User: What surface of the target does this antibody cover, and what are the starting sequences?

Model: It covers a charged loop and the neighbouring strands of a VOC domain-containing protein from Streptomyces. Structures and binding effects alike are computed with a model, not measured.

Target: MPLQMELVAITLDCPDPLALAAFYQQATGFEPHPKSDAEFAGLNREDGLFIGFQRVEDYRAPSWPGQIVLQQLHICFKVVESLDEAEARLLELGAGKPDHQPHGDRARVLTDPAGHPFCIDTR

Starting antibody: VH: EVQLQQSGAELVRAGSSVKMSCKASGYTFTDYIMNWVKQRPGQGLEWIGYIRPRSGYTKYNEKFKGKTTLTVDKSSSTAYMQLRSLTSEDSAVYFCARSDYLQLLDEFDYWGQGTTLTVSS VL: DISMTQGTSSLSARLGDRVTISCRASQDVYNYLNWYQQKPDGTVSLLIYYTNKLHSGVPSRFSGSGSGTDYSLTISTLEQEDIATYFCQQDYYLPLTFGGGTKLEIK

In silico complex, binder last:
Amino acid sequence: MPLQMELVAITLDCPDPLALAAFYQQATGFEPHPKSDAEFAGLNREDGLFIGFQRVEDYRAPSWPGQIVLQQLHICFKVVESLDEAEARLLELGAGKPDHQPHGDRARVLTDPAGHPFCIDTR
Amino acid sequence: EVQLQQSGAELVRAGSSVKMSCKASGYTFTDYIMNWVKQRPGQGLEWIGYIRPRSGYTKYNEKFKGKTTLTVDKSSSTAYMQLRSLTSEDSAVYFCARSDYLQLLDEFDYWGQGTTLTVSS
Amino acid sequence: DISMTQGTSSLSARLGDRVTISCRASQDVYNYLNWYQQKPDGTVSLLIYYTNKLHSGVPSRFSGSGSGTDYSLTISTLEQEDIATYFCQQDYYLPLTFGGGTKLEIK
């Protein structure tokens, strides 16, 4: 029998928790946790999911799709805007766009300011 | 078992400084945040600030900036609080209390026994 | 700063009574509300965290409830060892802030 579990939090490693939280706050509108600090920051989604950002020493960004520095996970966001509009806004906020784009017209992969890959998707 | 053992009572003159300690045992000192709390006689509790022992990062209540300095010694699992420019307003019981910063929940699950500070003129 | 108001500073009850202690925050604290017990000897311990979660080793006669700005601690059946002062505390905003305390005495 499966345990009765709920997914309540995910945490990303980063060099600058407040800066990474600000990026995702501006992109998503999720509510910043007022106790966020230079060592650990976070955002609350309305449904109770907490997205945390943990400072680590000697941070190394993922090399995705390469395997030298593995991605920690791959978040996917559904957007209501067109992919072009959403990408443009995210690049303005400080996202990067990797050359490797495996999803054609269906989704785009970007990187956050800490180098974590994530997708935007309209479906 | 988790214990926070605080240093003994202090009687000090106004204008001087004092440094009190909180020795942790029964857990990994660098995995938890150490908080400090002030309780004056007949009054409630005031949060002073915290220190993250792994990095030495500190956060202070604005009321106590300039008054207090929080430090740790990781090798002895001991947190310290220094109070300077002491006045009679600093006479109080001071507690250390740890918290687990999981999901930014900051409940103080274990408290030291308190250190009584008396400031004389 | 978020002010935390415990409406009753002192409360007397008989052994076996159901006792409820209230706490009001000056604004929403999103269930980030804890309860502490301070015994007469000055010893402080955690009872309830995140509104209604019982800390390890705390007797099941203690419970918490509330949301928004209004929170409560309930002792279902008052016992002699429950003589203490009870503090609420919010941990959503910095600075962390405590209620003024409710001293509980047994008649």
């Amino acid at each position: 029998m499966p345990l009765q579990m709920e997914l309540v939090a995910i945490t990303l490693d980063c060099p600058d928790p407040l800066a990474l939280a600000a990026f995702y706050q501006q992109a998503t509108g999720f509510e910043p946790h007022p106790k966020s600090d230079a060592e650990f920051a976070g955002l609350n989604r309305e449904d109770g999911l907490f997205i945390g950002f943990q400072r680590v020493e000697d941070y190394r960004a993922p090399s995705w799709p390469g395997q030298i520095v593995l991605q920690q996970l791959h978040i996917c966001f559904k957007v209501v805007e067109s992919l072009d509009e959403a990408e443009a806004r995210l690049l303005e906020l400080g996202a990067g766009k990797p050359d490797h784009q495996p999803h054609g017209d269906r989704a785009r992969v970007l990187t956050d300011p800490a180098g974590h890959p994530f997708c935007i998707d309209t479906r | 078992e988790v214990q926070l053992q605080q240093s003994g009572a202090e009687l000090v003159r106004a204008g001087s400084s004092v440094k009190m300690s909180c020795k942790a045992s029964g857990y990994t000192f660098t995995d938890y945040i150490m908080n400090w709390v002030k309780q004056r006689p007949g009054q409630g509790l005031e949060w002073i600030g915290y220190i993250r022992p792994r990095s030495g990062y500190t956060k202070y209540n604005e009321k106590f900036k300039g008054k207090t300095t929080l430090t740790v010694d990781k090798s002895s699992s001991t947190a310290y609080m220094q109070l300077r420019s002491l006045t009679s307003e600093d006479s109080a019981v001071y507690f250390c209390a740890r918290s687990d910063y999981l999901q930014l929940l900051d409940e103080f699950d274990y408290w030291g026994q308190g250190t009584t500070l008396t400031v004389s003129s | 700063d978020i002010s935390m108001t415990q409406g009753t500073s002192s409360l007397s009850a008989r052994l076996g009574d159901r006792v409820t202690i209230s706490c009001r925050a000056s604004q929403d604290v999103y269930n980030y509300l804890n309860w502490y017990q301070q015994k007469p000897d000055g010893t402080v311990s955690l009872l309830i965290y995140y509104t209604n979660k019982l800390h390890s080793g705390v007797p099941s006669r203690f419970s918490g409830s509330g949301s928004g700005t209004d929170y409560s601690l309930t002792i279902s059946t008052l016992e002699q060892e429950d003589i203490a002062t009870y503090f609420c505390q919010q941990d959503y905003y910095l600075p962390l802030t405590f209620g003024g305390g409710t001293k509980l005495e047994i008649k």

Numbering runs sequentially along each chain. The target loop spans His33 to Glu39, beside strand residues Ala9, Phe40 and Phe50.

User: What happens with phenylalanine in place of heavy Tyr57, phenylalanine in place of light Asp91 and methionine in place of light Leu94?

Model: Predicted affinity falls sharply. Originally, heavy Tyr57 lies against target Asp37, Ala38 and Glu39, while light Asp91 makes a backbone hydrogen bond with target Lys35 and light Leu94 touches that lysine. The mutant has no reliable pose, so the cause is unclear.

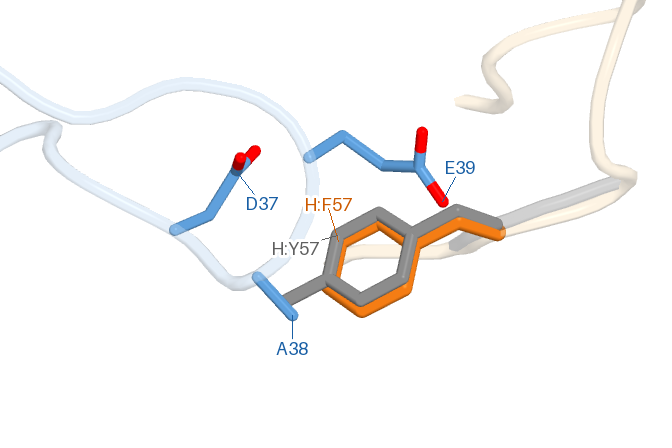
Phenylalanine (orange) in place of heavy Tyr57 (gray), overlaid on the earlier pose, with target Asp37, Ala38 and Glu39 (blue). The close-ups each come from a single predicted structure, whose polar contacts are dashed; the text follows the consensus of the predictions, so the two can differ.

User: And histidine in place of heavy Gln103?

Model: It scores about level with the start, which stays. Both side chains rest on target Ala9 and Phe50, so this CDR-H3 position seems to accept either.

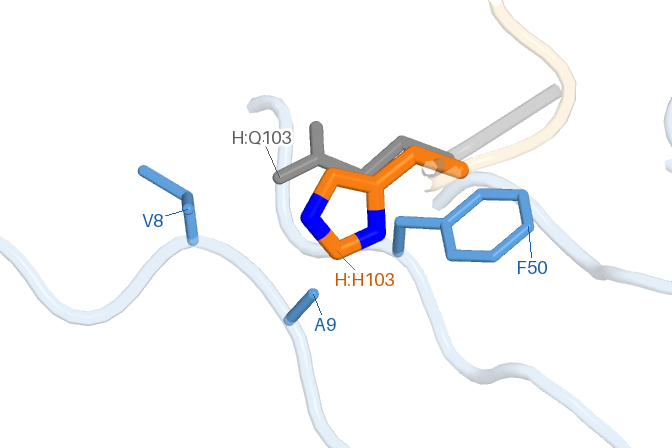
Histidine in place of heavy Gln103, with target Val8, Ala9 and Phe50.

User: What about leucine in place of heavy Tyr50, phenylalanine in place of heavy Tyr101, and valine in place of both light Asp91 and light Leu96?

Model: This mutant scores far below the start and cannot be placed with confidence. Heavy Tyr101 and light Leu96 only graze the target, but heavy Tyr50 hydrogen-bonds to target Asp37, which leucine's side chain cannot do. Valine also removes a negative charge near target Lys35. Either loss may contribute.

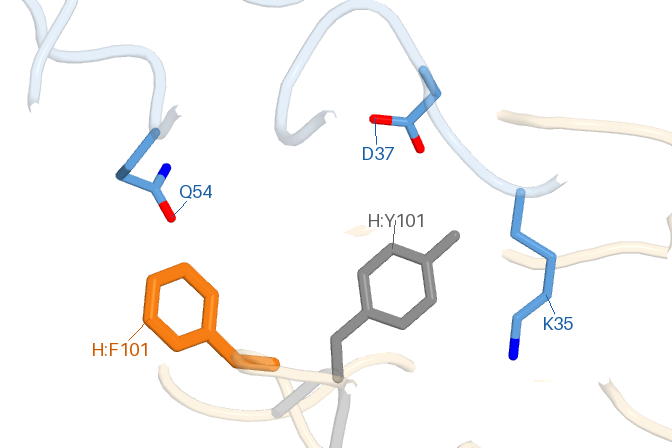
Phenylalanine in place of heavy Tyr101, overlaid on the earlier pose, with target Lys35, Asp37 and Gln54.

User: How about tyrosine in place of heavy Arg52, arginine in place of heavy Tyr101 and phenylalanine in place of light Tyr92?

Model: Predicted affinity rises greatly, making this the best design so far, and all three changes carry forward. Heavy Tyr52 trades the old salt bridge with target Asp37 for a hydrogen bond, and lies against Asp37 and Glu39. Heavy Arg101, where tyrosine just brushed target Phe40, now supplies that salt bridge and hydrogen-bonds to the backbone of target Lys35, despite their like charges.

Light Phe92 keeps the contacts with target His33 and Pro34, and light Tyr32 gains a hydrogen bond to that histidine. Fuller pairing of Asp37 is a plausible reason, though no change is isolated.

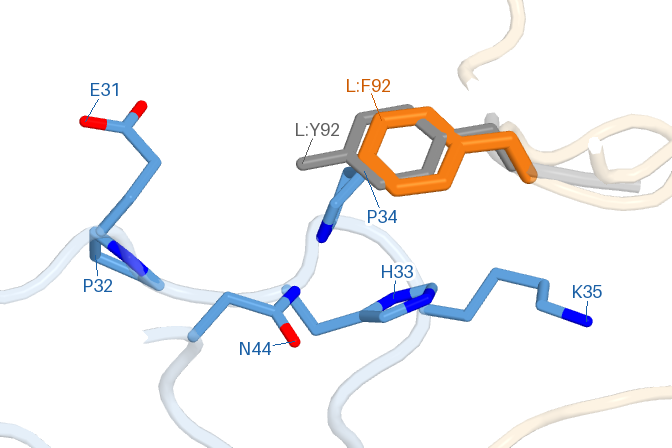
Phenylalanine in place of light Tyr92, with target His33, Pro34, Lys35 and nearby residues.

User: On the heavy chain, what of aspartate in place of Tyr50, valine in place of Tyr57, leucine in place of Gln103 and asparagine in place of Asp106?

Model: The mutant scores far below the best design so far, with no dependable pose. Aspartate would bring a negative charge toward target Asp37, valine offers less surface than Tyr57, and asparagine cannot keep Asp106's salt bridge with target Lys35. Leucine's effect beside target Ala9 and Phe50 cannot be separated out.

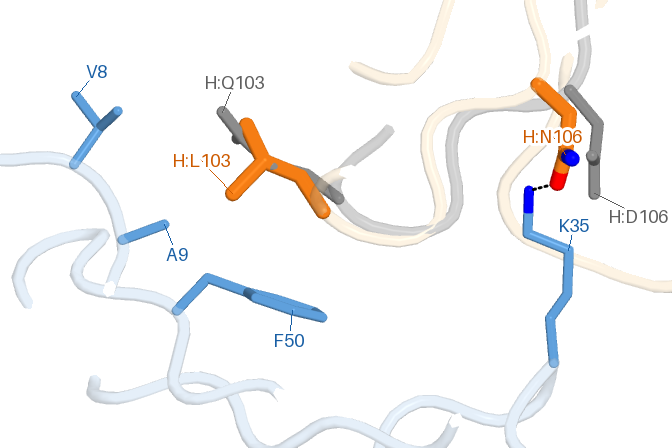
Leucine in place of heavy Gln103 and asparagine in place of heavy Asp106, with target Val8, Ala9, Lys35 and Phe50.

User: Also on the heavy chain, what about lysine in place of Tyr50, isoleucine in place of Ser55, phenylalanine in place of Leu104 and glycine in place of Asp106?

Model: Predicted affinity falls steeply, and the pose is uncertain. Heavy Leu104 normally nestles among target His33, Lys35, Phe40 and Phe50, where a rigid ring may fit poorly. The changes also remove the groups that bond heavy Tyr50 to target Asp37, heavy Ser55 to target Glu39 and heavy Asp106 to target Lys35.

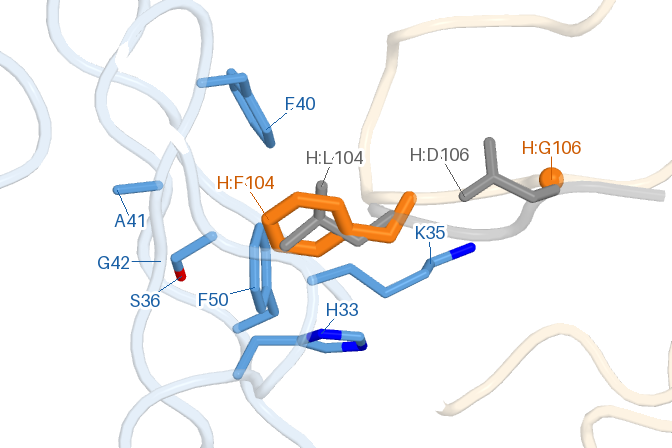
Phenylalanine in place of heavy Leu104 and glycine in place of heavy Asp106, with target His33, Lys35, Phe40, Phe50 and nearby residues.

User: What does histidine in place of heavy Gln103 do on the current design?

Model: Predicted affinity again holds steady, so glutamine stays. Histidine covers the same target residues, Ala9 and Phe50.

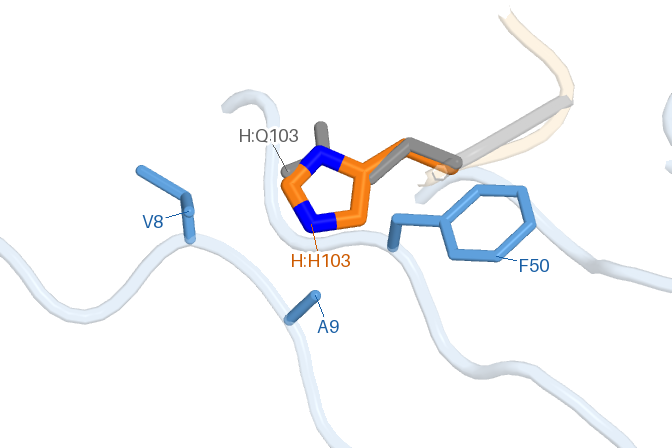
Histidine in place of heavy Gln103, beside target Val8, Ala9 and Phe50.

User: And serine in place of light Phe92?

Model: It scores about even with the best design so far and is not kept. Serine gives up the ring's packing against target His33 and Pro34, and light Tyr32 loses its hold on His33. Meanwhile light Asp91 gains a salt bridge with target Lys35, and heavy Leu104 reaches target Ala41. These gains may offset the losses.

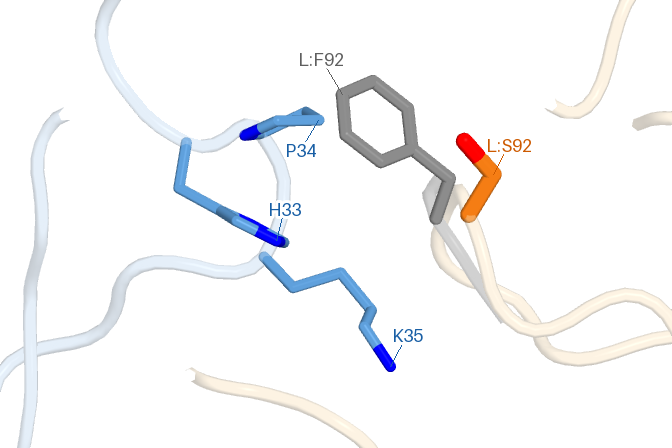
Serine in place of light Phe92, with target His33, Pro34 and Lys35.

User: What about arginine in place of heavy Leu105?

Model: Predicted affinity rises, and this becomes the best design so far. Both side chains only skim target Lys35, so the contacts do not explain the gain.

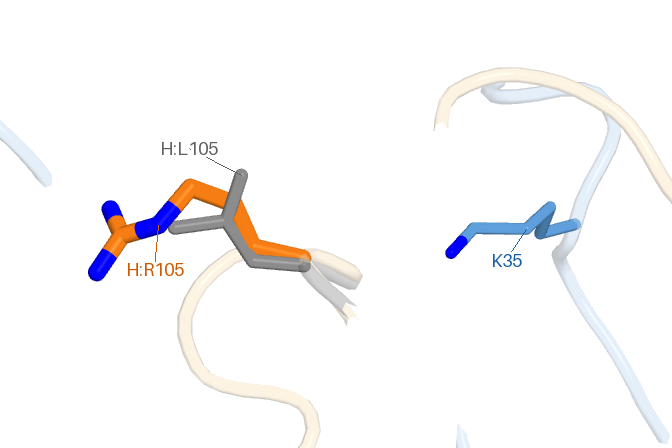
Arginine in place of heavy Leu105, with target Lys35.

User: How does it fare with threonine in place of heavy Pro53, arginine in place of heavy Leu102, histidine in place of heavy Gln103 and threonine in place of light Tyr32?

Model: It scores above the best design so far, and all four changes carry forward. Heavy positions 53 and 102 make no lasting target contact before or after, and heavy His103 still rests on target Ala9 and Phe50. Light Thr32 drops tyrosine's contacts with target His33, but heavy Leu104 gains target Ser36, and light Asp91 forms a salt bridge with target Lys35. The benefit may be indirect, and no single change can be credited.

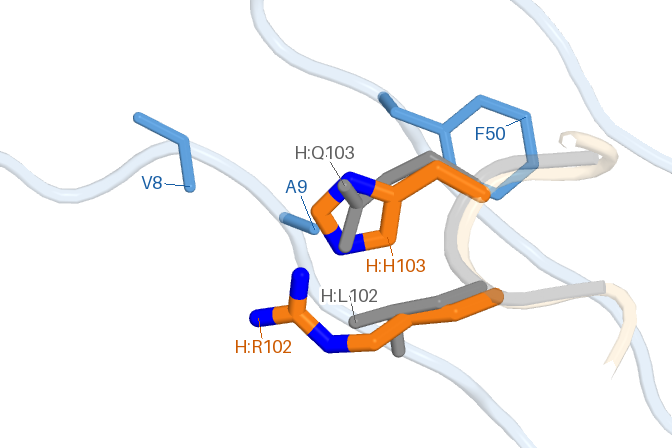
Histidine in place of heavy Gln103 and arginine in place of heavy Leu102, with target Val8, Ala9 and Phe50.

User: What about arginine in place of each of heavy Tyr50, light Tyr93 and light Leu96, with methionine in place of heavy Leu104?

Model: Predicted affinity falls a long way, and no trustworthy pose emerges. Heavy Tyr50's bond to target Asp37, light Tyr93's contact with target Pro34 and heavy Leu104's fit are all at stake. The added positive charges might also repel target Lys35, which light Leu96 borders.

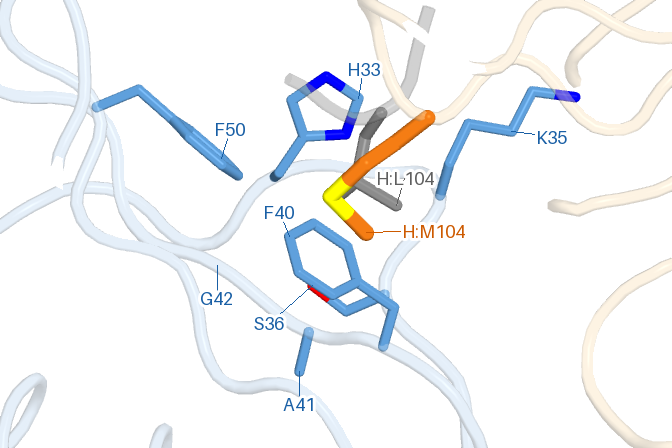
Methionine in place of heavy Leu104, with target His33, Lys35, Phe40, Phe50 and nearby residues.

User: And aspartate in place of both heavy Tyr57 and light Phe92, lysine in place of heavy His103 and alanine in place of light Tyr93?

Model: That scores far below the best design so far. Heavy Asp57 loses contact with target Asp37 and Ala38 and sits near Glu39, probably repelling it. The light chain loses both rings that cover target Pro34, although serine at 92 is tolerated in an earlier design. Heavy Lys103 keeps the contacts with target Ala9 and Phe50.

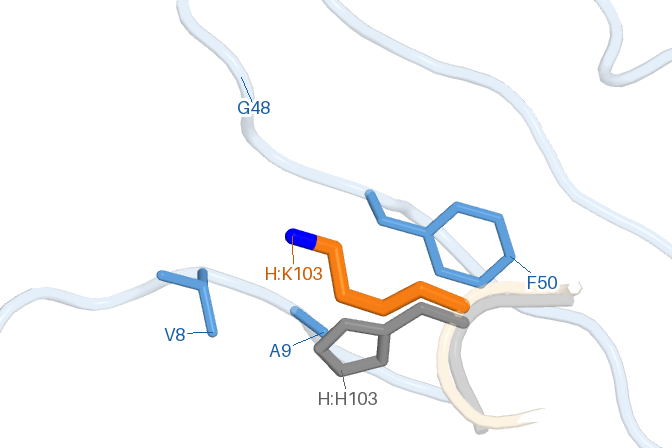
Lysine in place of heavy His103, with target Val8, Ala9, Gly48 and Phe50.

User: What of phenylalanine in place of both heavy Tyr50 and light Tyr93, arginine in place of heavy Tyr57 and isoleucine in place of light Phe92?

Model: Predicted affinity falls. Without the hydroxyl, heavy position 50 loses its hydrogen bond to target Asp37. Heavy Arg57 gains a salt bridge with target Glu39, but leaves Asp37 and Ala38 and approaches the like charge of target Arg55. Heavy Leu104 also loses target Ser36. Both light replacements preserve their contacts, so the heavy changes are the likelier cause.

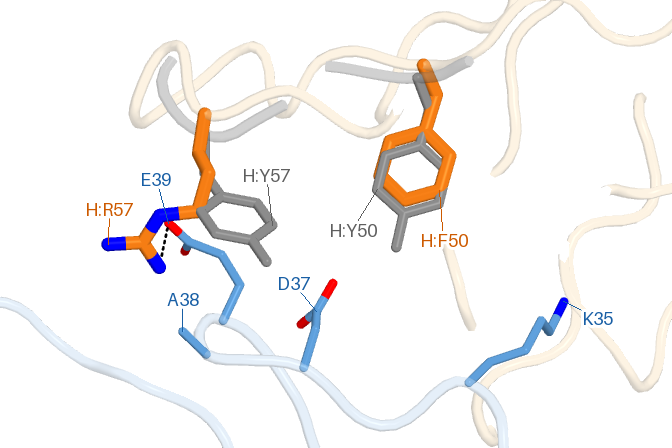
Arginine in place of heavy Tyr57 and phenylalanine in place of heavy Tyr50, with target Lys35, Asp37, Ala38 and Glu39.

User: On the heavy chain, how about leucine in place of both Tyr52 and Ser55, asparagine in place of Leu104 and glycine in place of Asp106?

Model: The mutant scores far below the best design so far, and its position on the target is unresolved. The leucines cannot keep the hydrogen bonds to target Asp37 and Glu39, nor glycine the salt bridge with target Lys35. Polar asparagine probably suits the space beside target Phe40 and Phe50 less well than leucine.

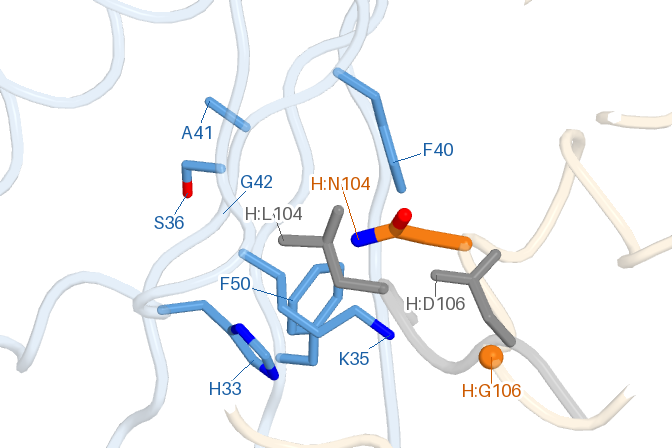
Asparagine in place of heavy Leu104 and glycine in place of heavy Asp106, overlaid on the earlier pose, with target Lys35, Phe40, Phe50 and nearby residues.

User: And glutamate in place of heavy Ser55?

Model: Predicted affinity falls. Serine hydrogen-bonds to target Glu39, whereas glutamate presses a like charge against it. The lost bond and the repulsion probably both count.

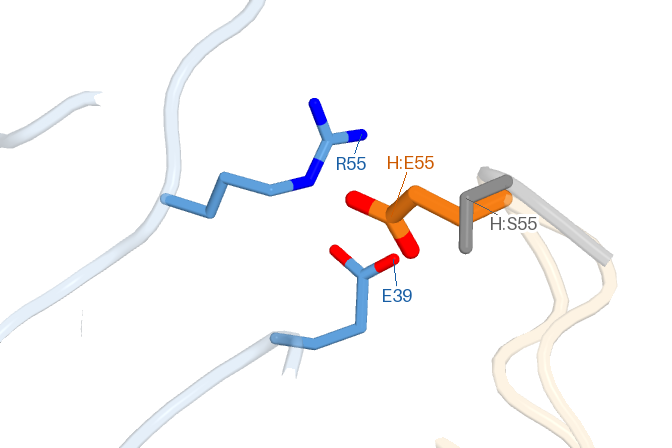
Glutamate in place of heavy Ser55, with target Glu39 and Arg55.

User: Which design is best overall?

Model: The one carrying heavy Tyr52, Thr53, Arg101, Arg102, His103 and Arg105 with light Thr32 and Phe92. It scores far above the start, with a confidently predicted interface.

Final antibody: VH: EVQLQQSGAELVRAGSSVKMSCKASGYTFTDYIMNWVKQRPGQGLEWIGYIYTRSGYTKYNEKFKGKTTLTVDKSSSTAYMQLRSLTSEDSAVYFCARSDRRHLRDEFDYWGQGTTLTVSS VL: DISMTQGTSSLSARLGDRVTISCRASQDVYNTLNWYQQKPDGTVSLLIYYTNKLHSGVPSRFSGSGSGTDYSLTISTLEQEDIATYFCQQDFYLPLTFGGGTKLEIK

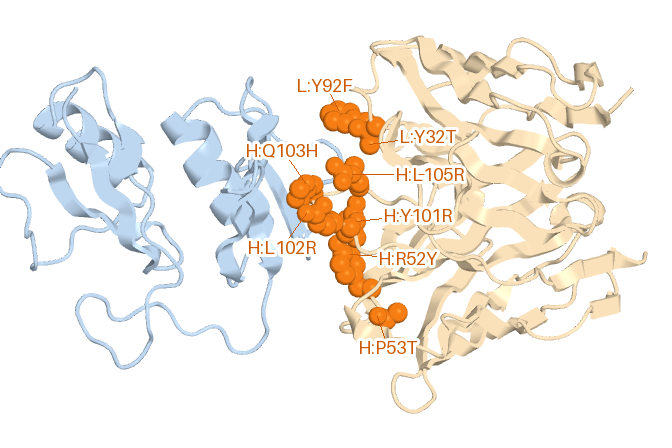
The final complex, with the target pale blue, the antibody pale orange and side chains that differ from the start as orange spheres.

User: So what does this target want from a binder?

Model: The predictions favor matching the loop's charges. Target Asp37 takes hydrogen bonds from heavy Tyr50 and Tyr52 and a salt bridge from heavy Arg101. Target Glu39 suits a small donor at heavy 55 and tyrosine at heavy 57, while target Lys35 pairs with aspartates at heavy 106 and light 91.

They also favor leucine at heavy 104, against target Phe40 and Phe50, and arginine at heavy 105, for unclear reasons. Light Tyr93 and Leu94 cover target Pro34 and Lys35. Heavy 103 accepts glutamine or histidine, and light 92 tolerates serine.

They disfavor acidic side chains facing target Glu39 and replacing heavy Tyr50, Tyr57, Leu104 or Asp106. Of these warnings, only the one against glutamate at heavy 55 rests on a change made alone.